The target was the resolvase OPG149 of monkeypox virus: METSTSSSQSLIPLPMSKKDYSSEIICAFDIGAKNPARTVLEVKDNSVRVLDISKLDWSSDWERRIAQDLSQYEYTTVLLERQPRRSPYVKFIYFIKGFLYHTSAAKVICVSPVMSGNSYRDRKKRSVEAFLDWMDTFGLRDSVPDRRKLDDVADSFNLAMRYVLDKWNTNYTPYNRCKYRNYIKKM

The starting design was a minibinder of 68 residues: MSVERKVEKALEMAEYLKRNAAGKADPDIRFWVEAYINPDGNLVVSVMAQAPGDDEPSTVFSFEVNLR

Modelled complex:
Amino acid sequence: METSTSSSQSLIPLPMSKKDYSSEIICAFDIGAKNPARTVLEVKDNSVRVLDISKLDWSSDWERRIAQDLSQYEYTTVLLERQPRRSPYVKFIYFIKGFLYHTSAAKVICVSPVMSGNSYRDRKKRSVEAFLDWMDTFGLRDSVPDRRKLDDVADSFNLAMRYVLDKWNTNYTPYNRCKYRNYIKKM
Amino acid sequence: MSVERKVEKALEMAEYLKRNAAGKADPDIRFWVEAYINPDGNLVVSVMAQAPGDDEPSTVFSFEVNLR
Repeated sequence: METSTSSSQSLIPLPMSKKDYSSEIICAFDIGAKNPARTVLEVKDNSVRVLDISKLDWSSDWERRIAQDLSQYEYTTVLLERQPRRSPYVKFIYFIKGFLYHTSAAKVICVSPVMSGNSYRDRKKRSVEAFLDWMDTFGLRDSVPDRRKLDDVADSFNLAMRYVLDKWNTNYTPYNRCKYRNYIKKM
Repeated sequence: MSVERKVEKALEMAEYLKRNAAGKADPDIRFWVEAYINPDGNLVVSVMAQAPGDDEPSTVFSFEVNLR
């Protein structure tokens, strides 16, 4: 794996120490040019661990930078938030899909936004609040910087966490028909 | 954050998740929380469930808390 100078700034004090090939490595990106963000979760033995939460930078030299960010971990699943068809960021979606198709066995899934509601500001606030509650839960709150500019990392985290929670809730429901897809918004 | 505070926050979340799952489940299903320290020195917190007639419990959700 290429580990040369990275433009990302990880929020995890002890980044990934090793990988067990039986683990699921789930990555979610919040797509953007200047403030993309990445969350990486490991699921092993039905337990989730946070491997990385990073702010990224795709504002320049973005083909090389995205390739480096995609190569930093051996992802088993990559989650991409759907972009409007006229978004200037659709190019990043196609580049990521193409790169991973040729370089990785990772499953790539385009997903809907996590937060719903009437107000952009309300959705942003709830996203950051859920993220901070999870950081408290994972024992990682002290590594979270100033709350300013947290919405991109929070969005990436909530995408990854929804995927994990949905998978486990679905796996348990043979005796009831509950779906727990909105756990994050209740936080 | 102290270790004690981290554990408190993790158990609060697990209890919330347990209550949420139990409120949507068949009332005969038992739910409870387990926690242990793994070899890495981190706390693993799990919401467990067992239906009547099942020989073994299942994990509903589990997460690893960084205590370091």

All structures and binding outcomes described here were computed, not measured.

The site combined an exposed strand edge with a hydrophobic surface formed by nearby helices. The binder's third strand paired with the target strand, its Ser62 and Glu64 making backbone hydrogen bonds to target Val48. Binder Phe61, Phe63 and Val65 covered a patch that included target Trp134, Phe138 and Trp168, and the backbone of binder Asn66 bonded to that of target Phe138. From the binder's first helix, Met13 lay against target Trp134 and Thr137, while Lys6 hydrogen-bonded to the backbone of target Gly139. Each design was made from, and compared with, the best one so far, called the reference.

With R5E, K24Q and S62A, design 1 was predicted to bind far less avidly than the starting design. In the binder's helix, Arg5 had made no lasting contact and Lys24 had only grazed target Lys186, whereas Ser62 had sat in the paired strand against target Ser47. The new complex could not be modelled reliably, so contacts could not show which replacement was responsible.

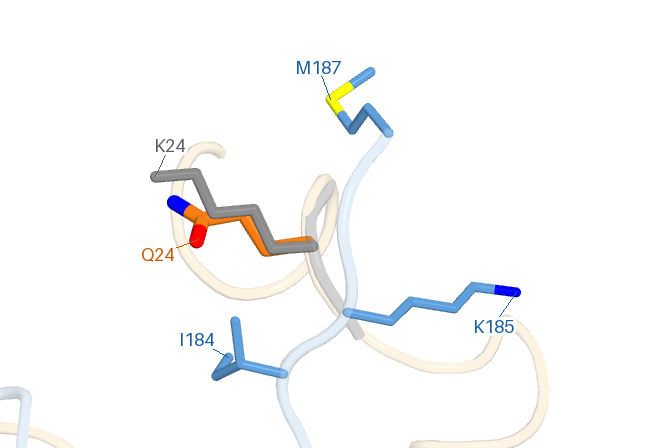
K24Q near target Ile184, Lys185 and Met187, with the old binder laid onto the new pose; the old side chain is gray, the new one orange and the target residues blue. Here and below, any dashes link polar atoms that lie close in one sampled model; some don't hold up in repeat predictions, and the text doesn't count them.

The complex formed by design 2, bearing M13F, K24Q and N66P, was predicted to be far looser. Binder Phe13 kept the methionine's partners and added target Tyr183, and Gln24 reached target Cys178. Pro66, however, lost the backbone hydrogen bond to target Phe138, and in the shifted pose binder Lys6 lost its bond to target Gly139. Proline has no amide hydrogen to donate, and the lost bonds may have outweighed the added packing.

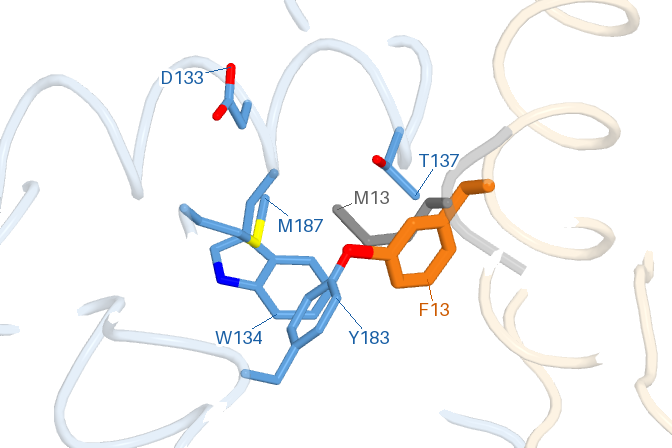
M13F among target Asp133, Trp134, Thr137, Tyr183 and Met187.

In design 3, the computed outcome of K24Q alone was a slight stabilization of the complex. The neutral glutamine made no persistent contact. Removing a positive charge near target Lys186 may have helped, but the contacts offered no clear explanation, and binder Phe61 actually drew away from target Trp134 and Met161. This design became the reference, and it showed that K24Q by itself did not account for the earlier losses.

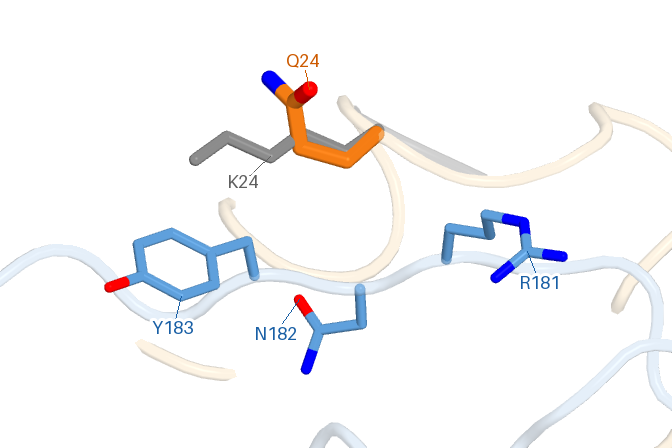
K24Q near target Arg181, Asn182 and Tyr183, with the old binder superimposed.

Introducing Y16M in design 4 left predicted binding about the same. Neither tyrosine nor methionine at this helix position held a stable contact with the target. The pose moved and binder Asp26 gained a salt bridge to target Lys186, but no net advantage followed, and the replacement was not kept.

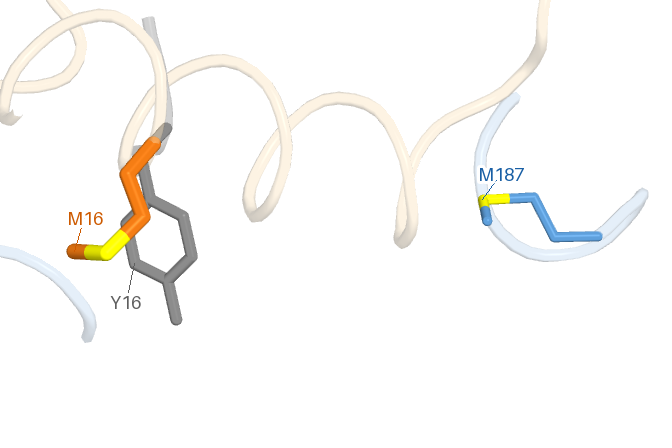
Y16M beside target Met187.

With Q24Y, design 5 was expected to bind much as the reference did. Where the glutamine had been free, the larger aromatic side chain leaned on target Arg177, and binder Met13 and Tyr16 met target Tyr183 in an altered pose. Extra contact with this C-terminal stretch of the target apparently counted for little, and Gln24 stayed.

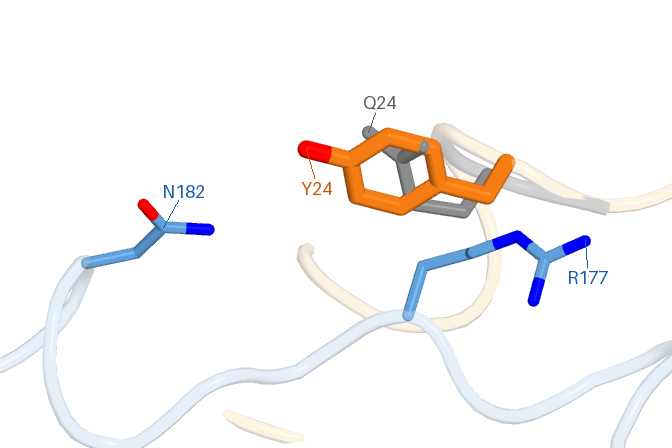
Q24Y near target Arg177 and Asn182, with the old binder superimposed.

The modelled complex of design 6, bearing D54L, E64W and N66S, was probably looser than that of the reference. Binder loop position 54 remained out of contact. Trp64 preserved the glutamate's contacts with target Val48 and Arg49 and added a hydrogen bond to Ser47, but it removed a negative charge beside that arginine. The shorter Ser66 kept the backbone bond to target Phe138 yet no longer reached Leu140. Either change could have been costly.

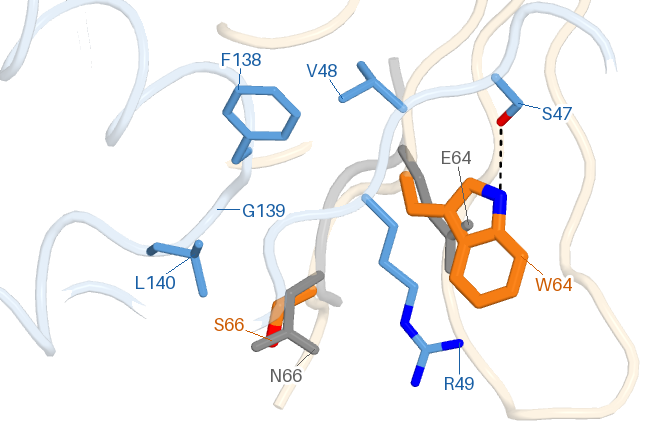
E64W and N66S with target Ser47, Val48, Arg49, Phe138 and Leu140.

For design 7, the predicted outcome of R5E, S62A and F63L was a slightly more stable complex. Binder Glu5, like the arginine, had no regular partner. Ala62 gave up the serine's hydrogen bond to target Ser47, but its backbone now paired with Asn46 as well as Val48. Leu63 stayed against target Phe138 and exchanged Thr137 for Trp134. This sequence differed from design 1 only by F63L, so leucine made the difference in that background, perhaps because a smaller hydrophobic side chain let the strand seat better. All three replacements passed into the new reference.

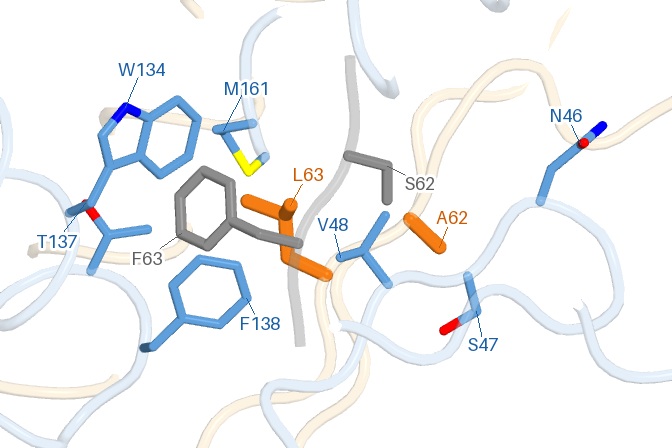
F63L and S62A with target Asn46, Ser47, Val48, Trp134 and Phe138.

Introducing A62S in design 8 left computed binding essentially intact. The restored serine made the same backbone bonds to target Asn46 and Val48 as alanine, and still rested on Ser47. The extended pairing therefore did not require alanine, and either small residue appeared to suit the position. The reference retained Ala62.

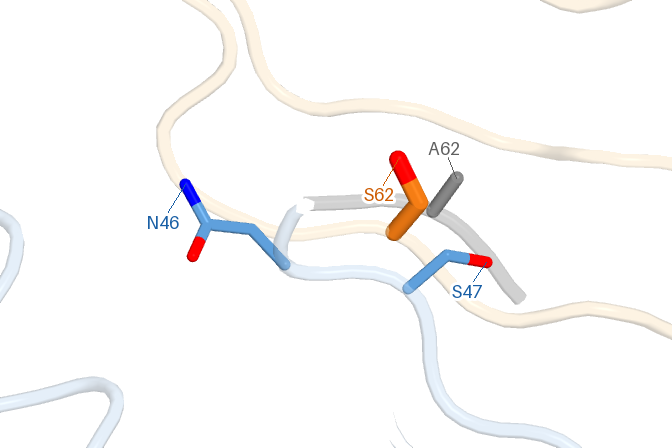
A62S beside target Asn46 and Ser47.

With K6H, V60M and N66S, design 9 was predicted to bind much less avidly. Each replacement altered an interface residue: binder Lys6 had bonded to target Gly139, Val60 had lain against target Trp168 and Tyr172, and Asn66 had engaged target Phe138 and Leu140. No trustworthy pose emerged, and the three effects could not be separated.

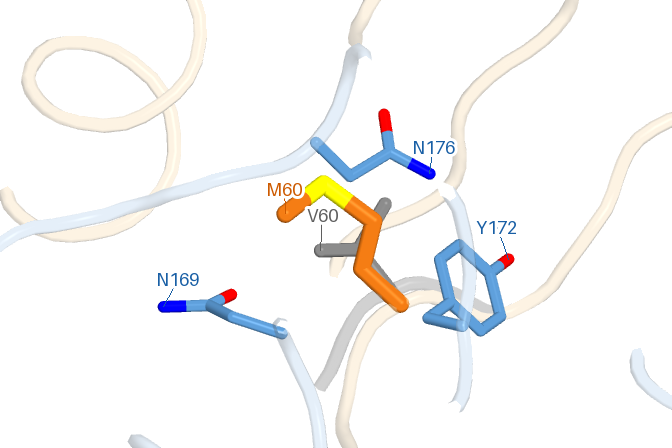
V60M near target Asn169, Tyr172 and Asn176, with the old binder superimposed.

The complex of design 10, bearing G53D, was computed to be about as tight as that of the reference. This binder loop position did not engage the target as either glycine or aspartate. Elsewhere, binder Ala21 traded target Trp168 for Tyr183, among other exchanges that brought no evident benefit. The reference was unchanged.

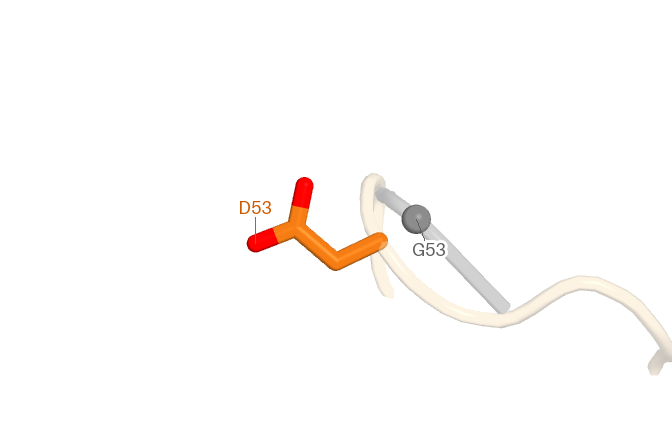
G53D with the old binder superimposed and no target residue close enough to be drawn.

In design 11, the predicted outcome of K6R was a destabilized complex. Arginine still touched target Gly139 but lacked the lysine's hydrogen bond to its backbone, and binder Met1 lost its bond to target Asp142. New contacts, including a salt bridge from binder Lys9 to target Asp133, did not compensate. Since both side chains are positive, the compact amino group of lysine probably fitted this spot better than a broad, planar guanidinium group.

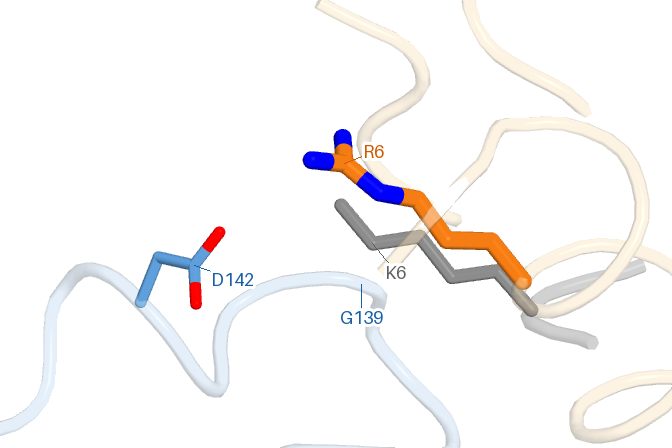
K6R beside target Gly139 and Asp142.

Introducing V44Y, V60A and A62N in design 12 lowered predicted binding sharply. Val44, on the binder's second strand, had just brushed target Ser47, against which binder Ala62 also lay. Enlarging both may have crowded the strand junction, while shortening binder Val60 removed carbon atoms available to target Trp168 and Tyr172. The pose was too uncertain to confirm either idea.

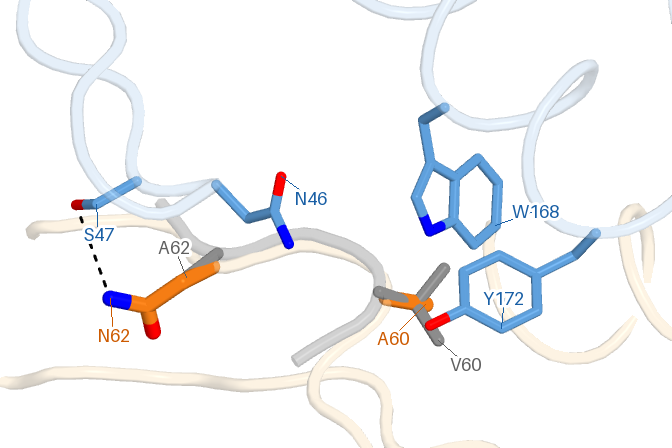
A62N and V60A with target Asn46, Ser47, Trp168 and Tyr172.

With A62H alone, design 13 was expected to bind far less avidly. Alanine had fitted against target Ser47 while pairing with Asn46 and Val48, but the histidine variant could not be placed with confidence. Here a single replacement was responsible. Given the tolerance of alanine and serine, the likely reason was that an imidazole ring was too bulky to let the strands meet.

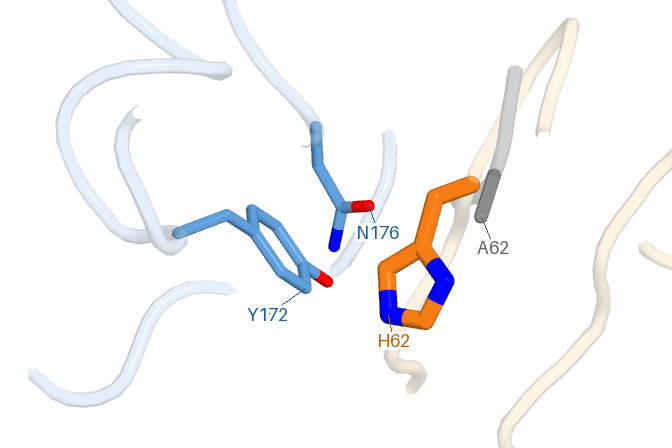
A62H near target Tyr172 and Asn176, with the old binder superimposed.

The complex of design 14, bearing A62F, L63N and N66M, was predicted to be much looser, and it had no dependable pose. Binder Phe62 again put a ring at the strand junction, Asn63 substituted a polar amide for the leucine that had covered target Trp134 and Phe138, and Met66 replaced the asparagine beside target Leu140. Crowding and lost hydrophobic packing were both plausible causes.

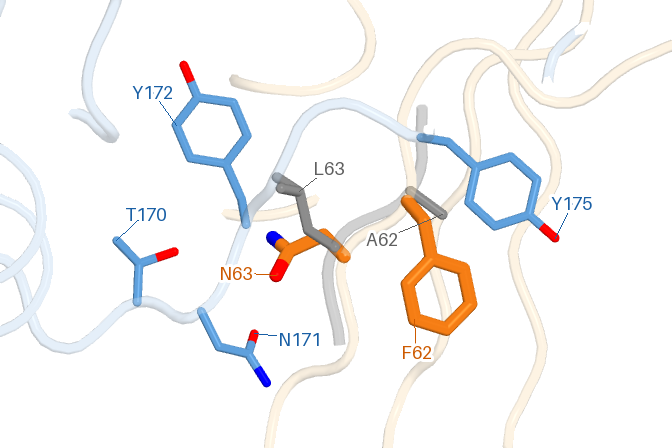
L63N and A62F near target Thr170, Asn171, Tyr172 and Tyr175, with the old binder superimposed.

For design 15, the computed outcome of A25L, F61L and A62N was a large destabilization. Binder loop position 25 stayed clear of the target. Phe61 had spanned target Val48, Met161, Val164, Leu165 and Trp168, of which leucine reached only Trp168. Asn62 maintained the strand pairing, but the binder shifted and its Lys6 no longer bonded to target Gly139. An underfilled hydrophobic patch, the cost of accommodating asparagine, or both may have been responsible.

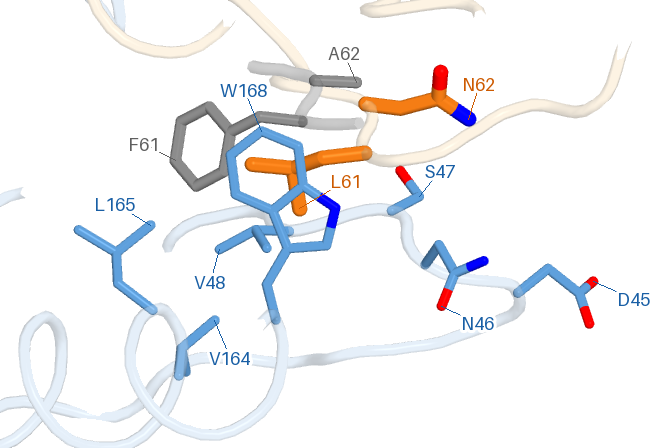
F61L and A62N with target Asn46, Ser47, Val48, Val164, Leu165 and Trp168.

Introducing M13P, N20Q and Q24K in design 16 lowered predicted binding. Binder Pro13 kept contact with target Thr137 but lost Trp134, and proline tends to distort a helix. Position 20 remained marginal, while Lys24 exchanged packing against target Cys178 for hydrogen bonds to Asn169 and Arg177. Salt bridges formed to target Arg181, but the bond from binder Lys6 to target Gly139 disappeared, suggesting that these additions could not offset a poorly seated helix.

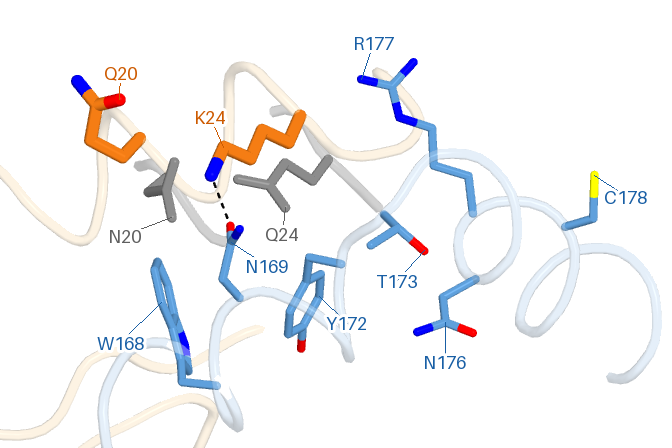
Q24K and N20Q with target Trp168, Asn169, Arg177 and Cys178.

With K18M, Y36R and G53D, design 17 was predicted to bind more avidly. These positions, in the binder's first helix, first strand and a loop respectively, made no sustained target contact before or after. The pose shifted, bringing binder Tyr16 onto target Tyr180 and releasing some contacts with Trp168 and Cys178, but this did not clearly explain the gain. G53D had been neutral alone, which pointed to an indirect effect of the other replacements or of the combination. All three were carried into the new reference.

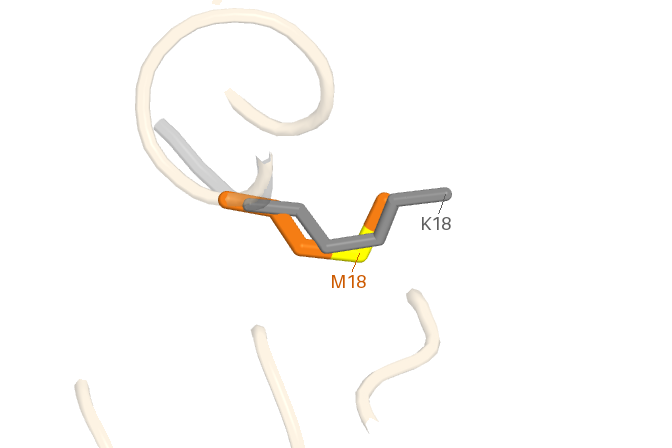
K18M with the old binder superimposed and no target residue near enough to appear.

The complex of design 18, bearing M13F, Y16E and V65T, was modelled as looser than that of the reference. Binder Phe13 retained target Trp134 and Thr137 but lost Tyr172. Tyr16 had nestled among target Tyr172, Arg177 and Tyr180, whereas glutamate moved to target Tyr183 and a salt bridge with Lys186. Thr65 stayed on target Phe138 and added a hydrogen bond to the backbone of Thr137. The new polar contacts may not have repaid the lost nonpolar packing, although no replacement could be singled out.

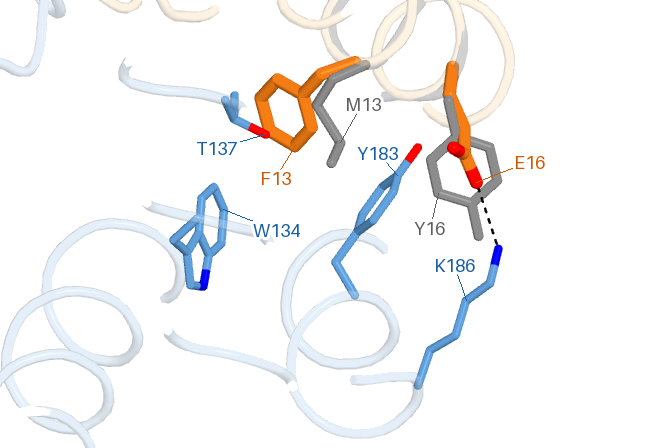
Y16E and M13F with target Trp134, Thr137, Tyr183 and Lys186, the old binder superimposed.

The best design overall was design 17: MSVEEKVEKALEMAEYLMRNAAGQADPDIRFWVEARINPDGNLVVSVMAQAPDDDEPSTVFALEVNLR

It carried R5E, K18M, K24Q, Y36R, G53D, S62A and F63L. Its interface was modelled with confidence, and it was predicted to bind far better than the starting design.

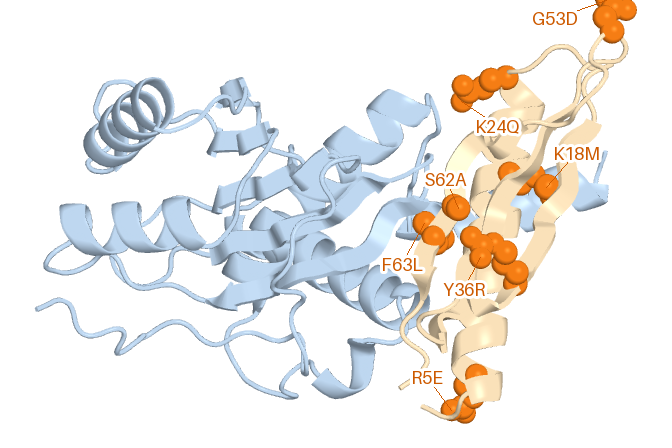
The whole final complex, with the target pale blue, the binder pale orange and the side chains that differ from the start shown as orange spheres.

Taken together, the predictions favored a binder strand that paired with the backbone of target Asn46 and Val48 and carried alanine or serine at position 62. Histidine there was highly unfavorable, and asparagine and phenylalanine appeared only in much poorer combinations. On either side, the favored binder residues were hydrophobic: Phe61 against target Trp168, and Leu63 and Val65 against target Phe138. Every design that replaced binder Asn66, next to target Leu140, fared worse or probably worse, although none changed it alone.

On the binder's helix, the predictions favored lysine over arginine at position 6 for bonding to the backbone of target Gly139. Evidence from combined replacements also supported a flexible, nonpolar Met13 against target Trp134 and, in the final pose, an aromatic Tyr16 against target Tyr172 and Tyr180. New contacts with the target's C-terminal stretch were by themselves a poor guide to improvement. The changes to avoid were bulk at the strand junction and, less certainly, prolines at binder positions 13 and 66, a smaller side chain at 61 and polar side chains over the hydrophobic patch.